The target, an ABC transporter permease from Flavobacteriales (possibly a single domain of it): MKLKEDDIINIHHYLPHREPMLMVDYILELTEEKVVTSFKITDDNIFVHNNKLVEAGLIEHSAQTCSSILGQSFFEGPDIETKVIGFITNIKKIEIFSLPKVGDEITSRASLISQYENICNIFCETFNHDELIIRAEINLFIQKVQQ

The starting design, a 67-residue minibinder: VRLTIDDLDLRFFSPFGLATAVDIAAKIQGREEARELLRRIVRRHPEYREEVEEVAEINDASVYLED

Structure prediction before any mutation:
């Protein structure tokens, strides 16, 4: 079932990534401290090898999911037209349990744990159906972008 | 658990996101896997060859882009 265009969050407002590096299809939920994304594994994805999304690709998807929380500051943060973009600077902990295969659609849920100066600590878990496949705690450096 | 990563610092950033992904691949899967990623991108997306070459130079992987 497709959402109406007014119900679909424009991923390009929240992530600077473009093809072939865009690793999130949809933002399904977005609040000041949480985001839910989805992503379908296709056979032409640059991180697919032997019918599976490799570890680096799964981590990149998680990082992009986490970064999308910060993009909402354009709409929910300070009243000025400042855009905040996050870059992963440190992996505190990642556990990969399994790799999704071509055809799978994965769902990620990320939560802002804390922010100290320009560093945001974010926790993300990704599911393939009901199976947890990666758990990530990462630090993002936030970059303020003026128009 | 297939893979566990603890306290890994990353140093490479780009607006395209590729530099970070290559740094991750090199550190967790090995340098050759990072080079294979770059080769796959050039093979499948030749229109992005210039961007890939720039990232490869940053990550010291340019030799694997030569034909």
């Amino acid at each position: 079932m497709k959402l109406k265009e007014d119900d679909i969050i424009n991923i390009h407002h929240y992530l600077p990534h473009r093809e072939p590096m865009l690793m999130v299809d949809y933002i399904l939920e977005l609040t000041e401290e949480k985001v839910v994304t989805s992503f379908k594994i296709t056979d032409d994805n640059i991180f697919v090898h032997n019918n599976k999304l490799v570890e680096a690709g799964l981590i990149e998807h998680s990082a992009q999911t986490c970064s999308s929380i910060l993009g909402q500051s354009f709409f929910e943060g300070p009243d000025i037209e400042t855009k905040v973009i996050g870059f992963i600077t440190n992996i505190k902990k990642i556990e990969i349990f399994s790799l999704p295969k071509v055809g799978d659609e994965i769902t990620s849920r990320a939560s802002l744990i804390s922010q100290y100066e320009n560093i945001c600590n974010i926790f993300c878990e990704t599911f393939n159906h009901d199976e947890l496949i990666i758990r990530a705690e990462i630090n993002l450096f936030i970059q303020k972008v003026q128009q | 658990v297939r893979l566990t990563i603890d306290d890994l610092d990353l140093r490479f950033f780009s607006p395209f996101g590729l530099a970070t992904a290559v740094d991750i691949a090199a550190k967790i899967q090995g340098r050759e896997e990072a080079r294979e990623l770059l080769r796959r991108i050039v093979r499948r997306h030749p229109e992005y060859r210039e961007e890939v070459e720039e990232v490869a130079e940053i990550n010291d992987a340019s030799v694997y882009l030569e034909d």

The site has two parts. The binder's two short strands and adjoining loops run along target residues Phe87 to Leu99, pairing backbone to backbone. Its helices cover a largely hydrophobic patch formed by target Pro20, Met21, Ile46, Phe47, Ala56 and Ile59. All structures and binding effects here are computed, not measured.

The first mutant is F16D, in a binder loop where Phe16 rests against target Met21. Predicted binding is stronger, and this becomes the running best. Asp16 only grazes target His17 and Met21. Farther off, binder Ile5 and Asp6 gain backbone hydrogen bonds with target Lys93, while Asp6 loses its salt bridge to that lysine. The ring appears dispensable, though the local contacts do not explain the gain.

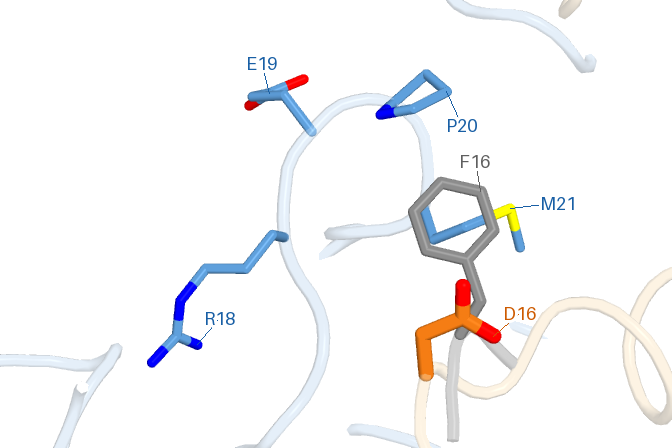
F16D beside target Arg18, Glu19, Pro20 and Met21, with the old side chain gray, the new one orange and target residues blue. In every panel, a dashed line is a polar contact in that particular model; the text follows the consensus of the predictions, so the two can differ.

I5L+D7S alters both binder strands. Ile5 lies against target Ile94 and pairs with the backbone there, while Asp7 hydrogen-bonds to target Asn90 and touches Lys92. The pair is expected to hurt badly. The binder can no longer be placed reliably, perhaps because the strand pairing is disturbed, but neither substitution can be singled out.

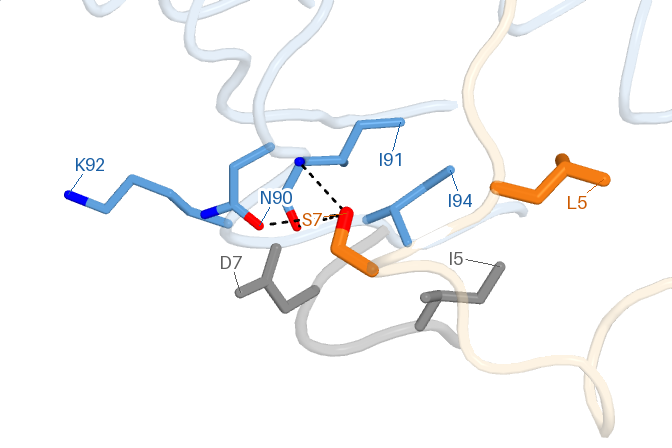
I5L+D7S with target Asn90, Ile91, Lys92 and Ile94.

L10F+D16E changes two loop residues. Binder Leu10 contacts target Ile88 and Ile91, and Asp16 skims target His17 and Met21. Predicted binding is much weaker. Phe10 keeps the backbone bond to target Thr89 but shifts its packing from Ile88 to Thr89, while Glu16 stays peripheral. The ring may fit poorly between the isoleucines, although Glu16 could share the blame.

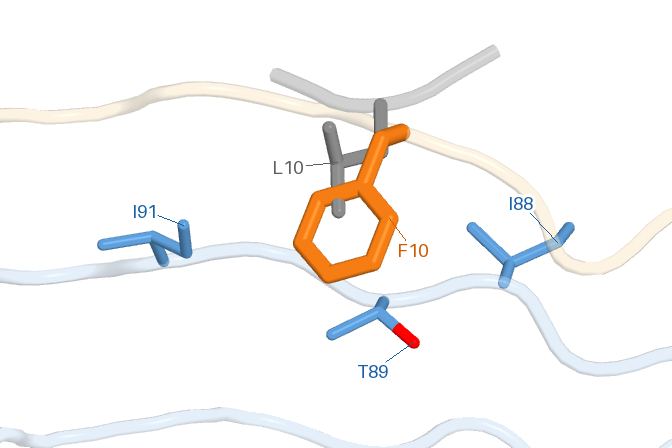
L10F with target Ile88, Thr89 and Ile91.

In I28V+R40K, both substitutions fall in helices. Binder Ile28 sits against target Glu55, Ala56 and Ile59, and Arg40 touches target Ile46 and hydrogen-bonds to its backbone. A large loss of binding is predicted, and no dependable complex emerges. Valine has less reach and lysine fewer hydrogen-bond donors, so either could loosen the helices' hold.

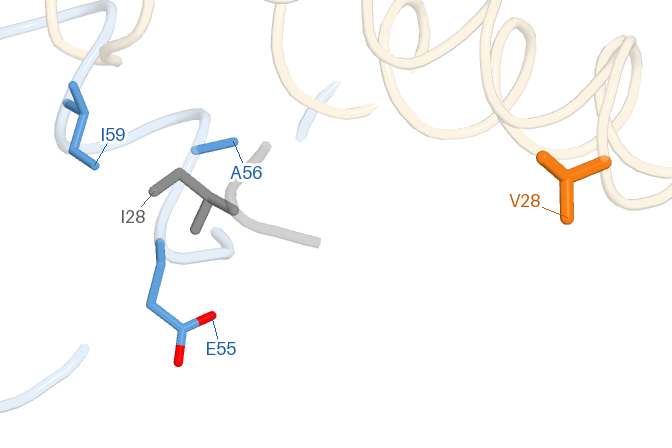
I28V laid onto the earlier design's pose, with target Glu55, Ala56 and Ile59.

P15V replaces a binder loop proline that only brushes target Pro16. It is expected to hurt greatly, leaving the binder's position uncertain. So light a contact cannot explain this; proline's restricted backbone may instead hold the loop in shape.

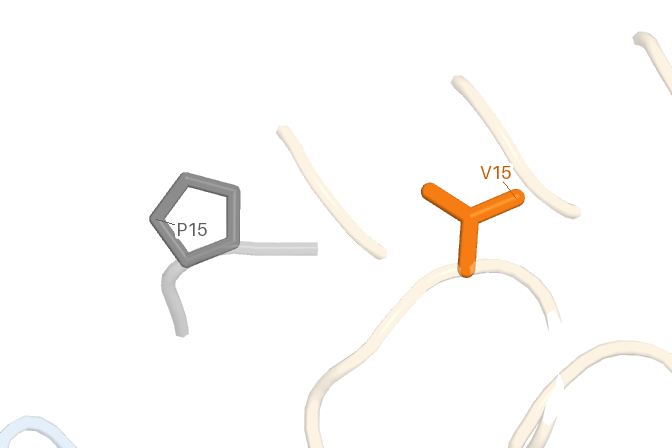
P15V laid onto the earlier design's pose, with no target residue near enough to draw.

Q29M lies in the first helix, where binder Gln29 touches target Val54 and Ala56 and hydrogen-bonds to the Ala56 backbone. Predicted binding is weaker. Met29 touches the same two residues but cannot supply the hydrogen bond, which is the likely cost. Binder Ile28 also loses contact with target Glu55.

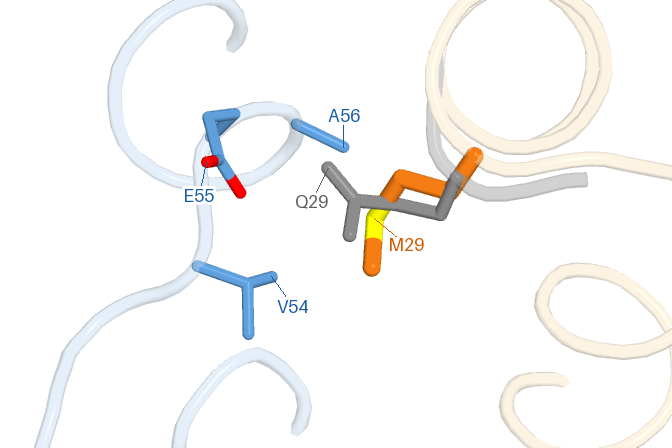
Q29M with target Val54, Glu55 and Ala56.

D6E+R40P replaces binder Asp6, a loop residue whose backbone pairs with target Lys93, and Arg40, the partner of target Ile46. Modelled binding falls sharply, with no trustworthy arrangement of the two chains. Proline cannot make arginine's hydrogen bond and may distort the second helix, but its effect is not separated from that of Glu6.

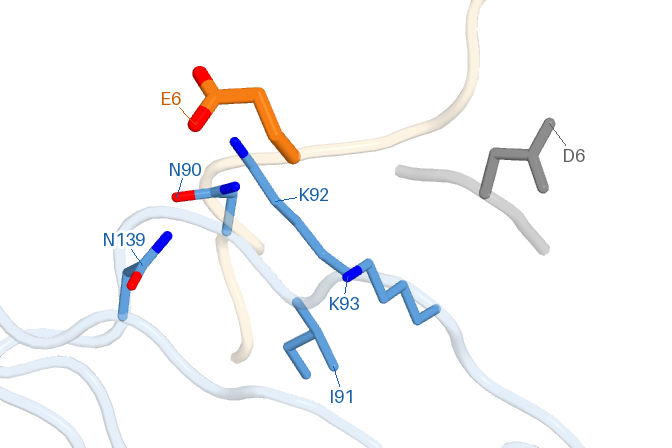
D6E laid onto the earlier design's pose, with target Asn90, Ile91, Lys92, Lys93 and Asn139.

D7N neutralizes the second-strand aspartate that meets target Asn90 and Lys92. The substitution is expected to hurt. Asn7 retains the hydrogen bond to Asn90 and adds backbone bonds with target Ile91 and Lys92, but binder Ile5 and Asp6 lose theirs with target Lys93. A negative charge plausibly suits this spot beside two lysines.

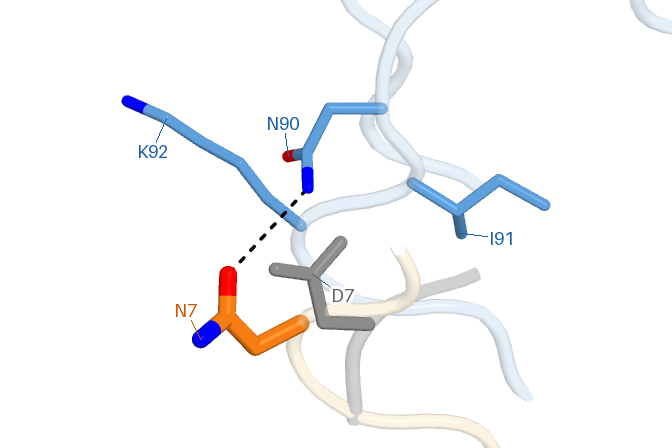
D7N with target Asn90, Ile91 and Lys92.

D9Y+I41M involves binder Asp9, which lightly meets target Thr89 and Asn90 from the second strand, and Ile41, which presses on target Pro20 and Ile46 from the second helix. Predicted binding weakens. Tyr9 now lies on Asn90 and Met41 additionally reaches target Met21, yet binder Leu3 and Ile28 lose contact with target Glu55 and Ile59, respectively. The longer side chains may gain local contact at the expense of the overall fit.

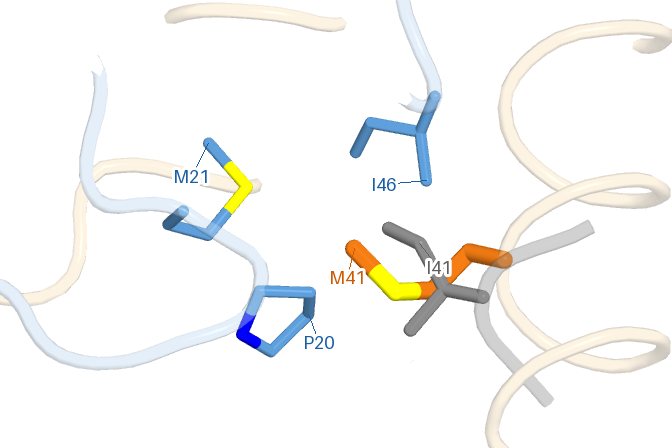
I41M with target Pro20, Met21 and Ile46.

T4S+D7N changes binder Thr4, a first-strand residue in glancing contact with target Ile94 and Glu95, along with Asp7 beside target Asn90 and Lys92. The combination is expected to hurt. Ser4 hydrogen-bonds to target Lys93 and binder Asp6 regains its salt bridge, but the backbone bonds shift as they do with D7N alone. The added polar contacts apparently fail to offset that substitution.

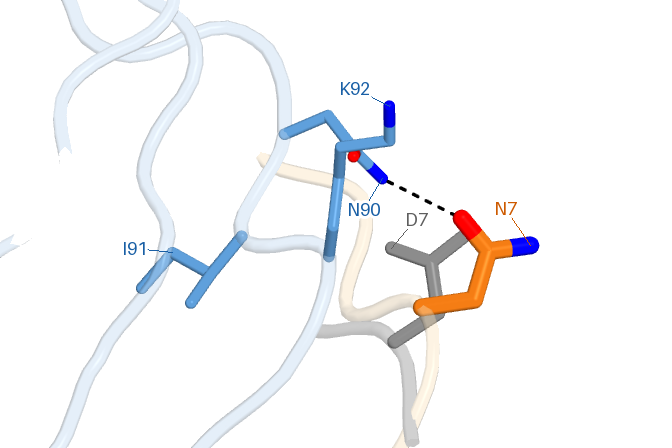
D7N in the double mutant, with target Asn90, Ile91 and Lys92.

F13W+R40E enlarges binder Phe13, a loop residue lying over target Phe87, Ile88 and Thr89, and reverses the charge of Arg40 at target Ile46. Predicted binding is far weaker, and the binding mode is unresolved. Tryptophan may be too bulky, and glutamate cannot donate arginine's hydrogen bond. These replacements of Arg40 all come with a second substitution, so its importance remains an inference.

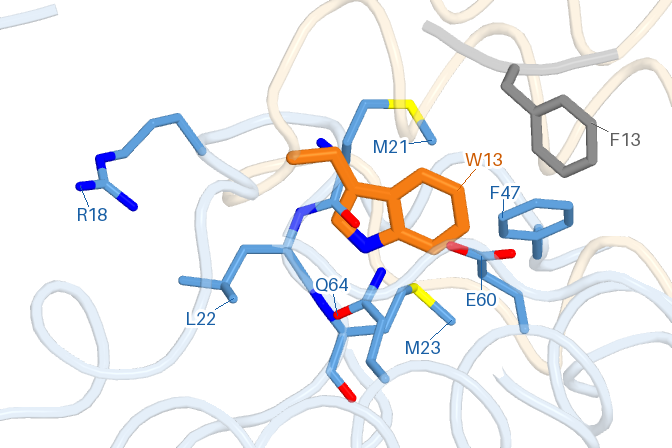
F13W laid onto the earlier design's pose, with target residues including Arg18, Met21, Phe47 and Glu60.

L8K sits in the second strand, where binder Leu8 nestles against target Ile91 and Ile94 and pairs with the Ile91 backbone. It is expected to hurt severely, and the binder finds no convincing placement. The probable cause is a charge forced against two hydrophobic side chains.

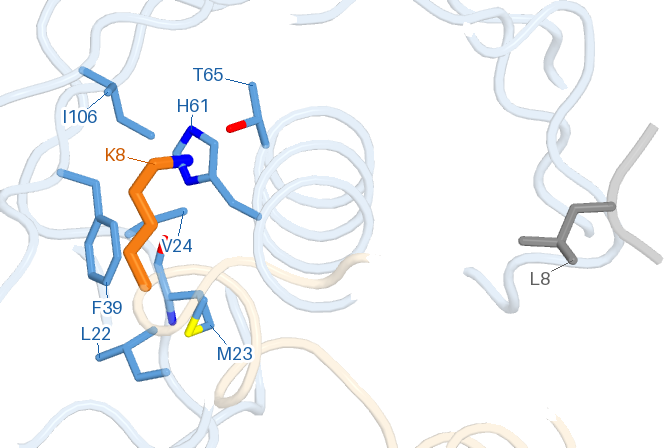
L8K laid onto the earlier design's pose, with target residues including Leu22, Met23, Phe39 and His61.

D16G+L18V shortens two side chains of the running best, which still carries only F16D. Binder Asp16 skims target His17 and Met21, and Leu18, in the first helix, leans on Met21. The pair is expected to help and is carried forward as the running best. Gly16 stays peripheral and Val18 keeps the Met21 contact. Binder Ala21, Ile24 and Ile41 gain contacts with target Phe47, Glu60 and Met21, respectively, while Arg40 stops packing against target Ile46 but keeps its hydrogen bond. Less bulk may let the helices settle closer, though neither substitution is tested alone.

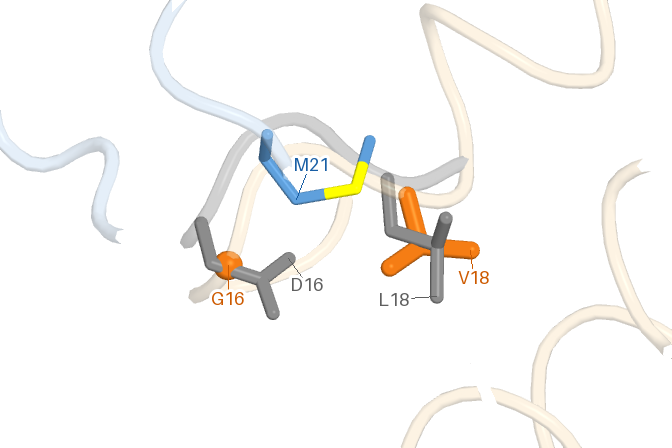
D16G+L18V with target Met21.

T20L replaces binder Thr20, a first-helix residue at the fringe of target Glu60. Predicted binding is much weaker than for the new running best. Leu20 reaches target Ile88, but binder Ile24 parts from target Glu60 and Ile41 from target Pro20. The larger side chain may wedge the helices away from the surface.

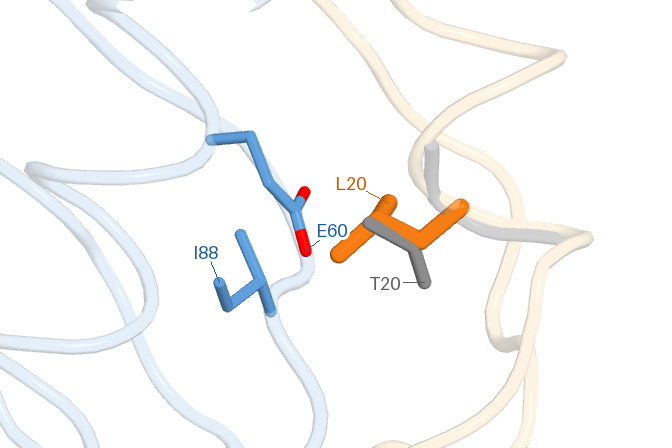
T20L with target Glu60 and Ile88.

L3V+S14P changes binder Leu3, which contacts target Glu55 and Ile96 from the first strand, and Ser14, a loop residue with no lasting target contact. This mutant is expected to bind more weakly. Val3 holds on to Ile96 but loses Glu55, and Pro14 meets target Phe87 while binder Phe13 loses it. Either the shorter strand residue or a reshaped loop could be responsible.

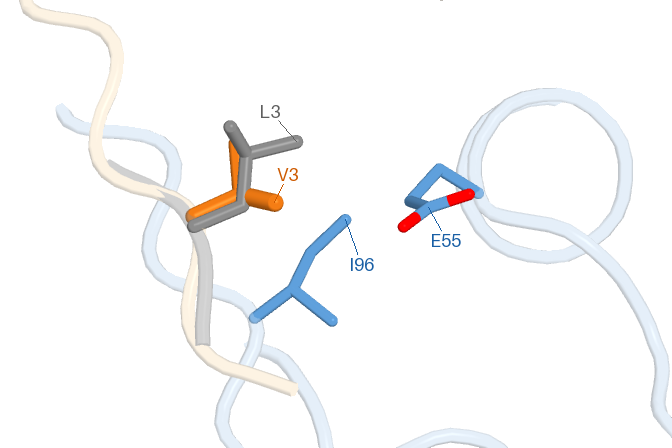
L3V with target Glu55 and Ile96.

S14P+H45F combines the same proline with a change at binder His45, a loop residue resting on target Glu19 and Pro20. Predicted binding is weaker. Phe45 keeps Pro20 and trades Glu19 for target Ile46, and binder Tyr48 loses its hydrogen bond to the backbone of target Arg18. Pro14 hardly reaches target Phe87, and binder Phe13 again loses that contact. The repeated loss casts suspicion on the proline without isolating it.

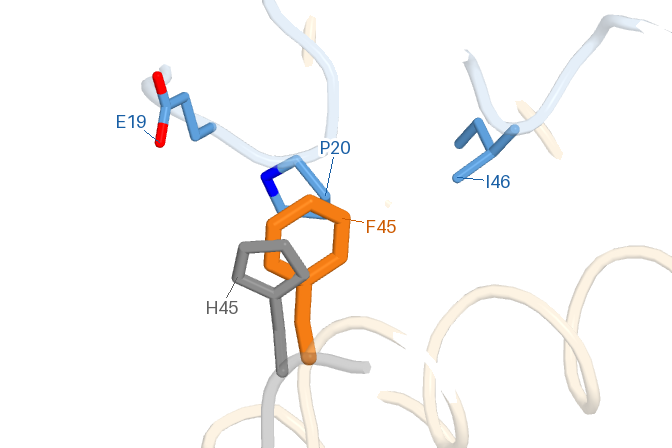
H45F with target Glu19, Pro20 and Ile46.

The best design overall carries F16G+L18V relative to the start, with much stronger predicted binding and a confidently modelled interface: VRLTIDDLDLRFFSPGGVATAVDIAAKIQGREEARELLRRIVRRHPEYREEVEEVAEINDASVYLED

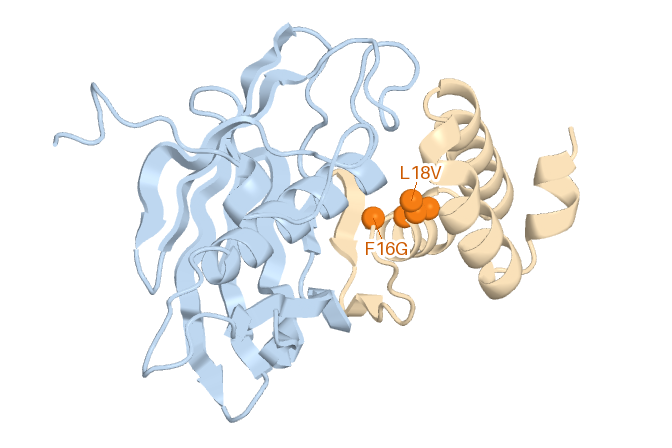
The final complex, with the target pale blue, the binder pale orange and the substitutions F16G+L18V as orange spheres.

The predictions favor a binder that pairs with the target backbone from Thr89 to Ile96 and covers the neighboring side chains with hydrophobic residues, here binder Leu3, Ile5, Leu8, Leu10 and Phe13. Charges flank this stretch: binder Arg2 forms a salt bridge with target Glu55, and aspartate is preferred to asparagine at binder position 7, near target Lys92.

Across the rest of the site, they favor aliphatic side chains at binder positions 18, 21, 24, 28, 37 and 41, ringed by residues that hydrogen-bond to the target backbone: Gln29, Arg40, Arg44 and Tyr48. Of those four, Gln29 has the most direct support. Small residues at binder positions 16 and 18, taken together, suit the area around target Met21. The predictions argue against lysine at binder position 8, a bulky residue such as leucine at 20, and exchanging Pro15 for valine. Less certainly, since the evidence comes from double mutants, they also argue against proline at 14 and replacing Arg40.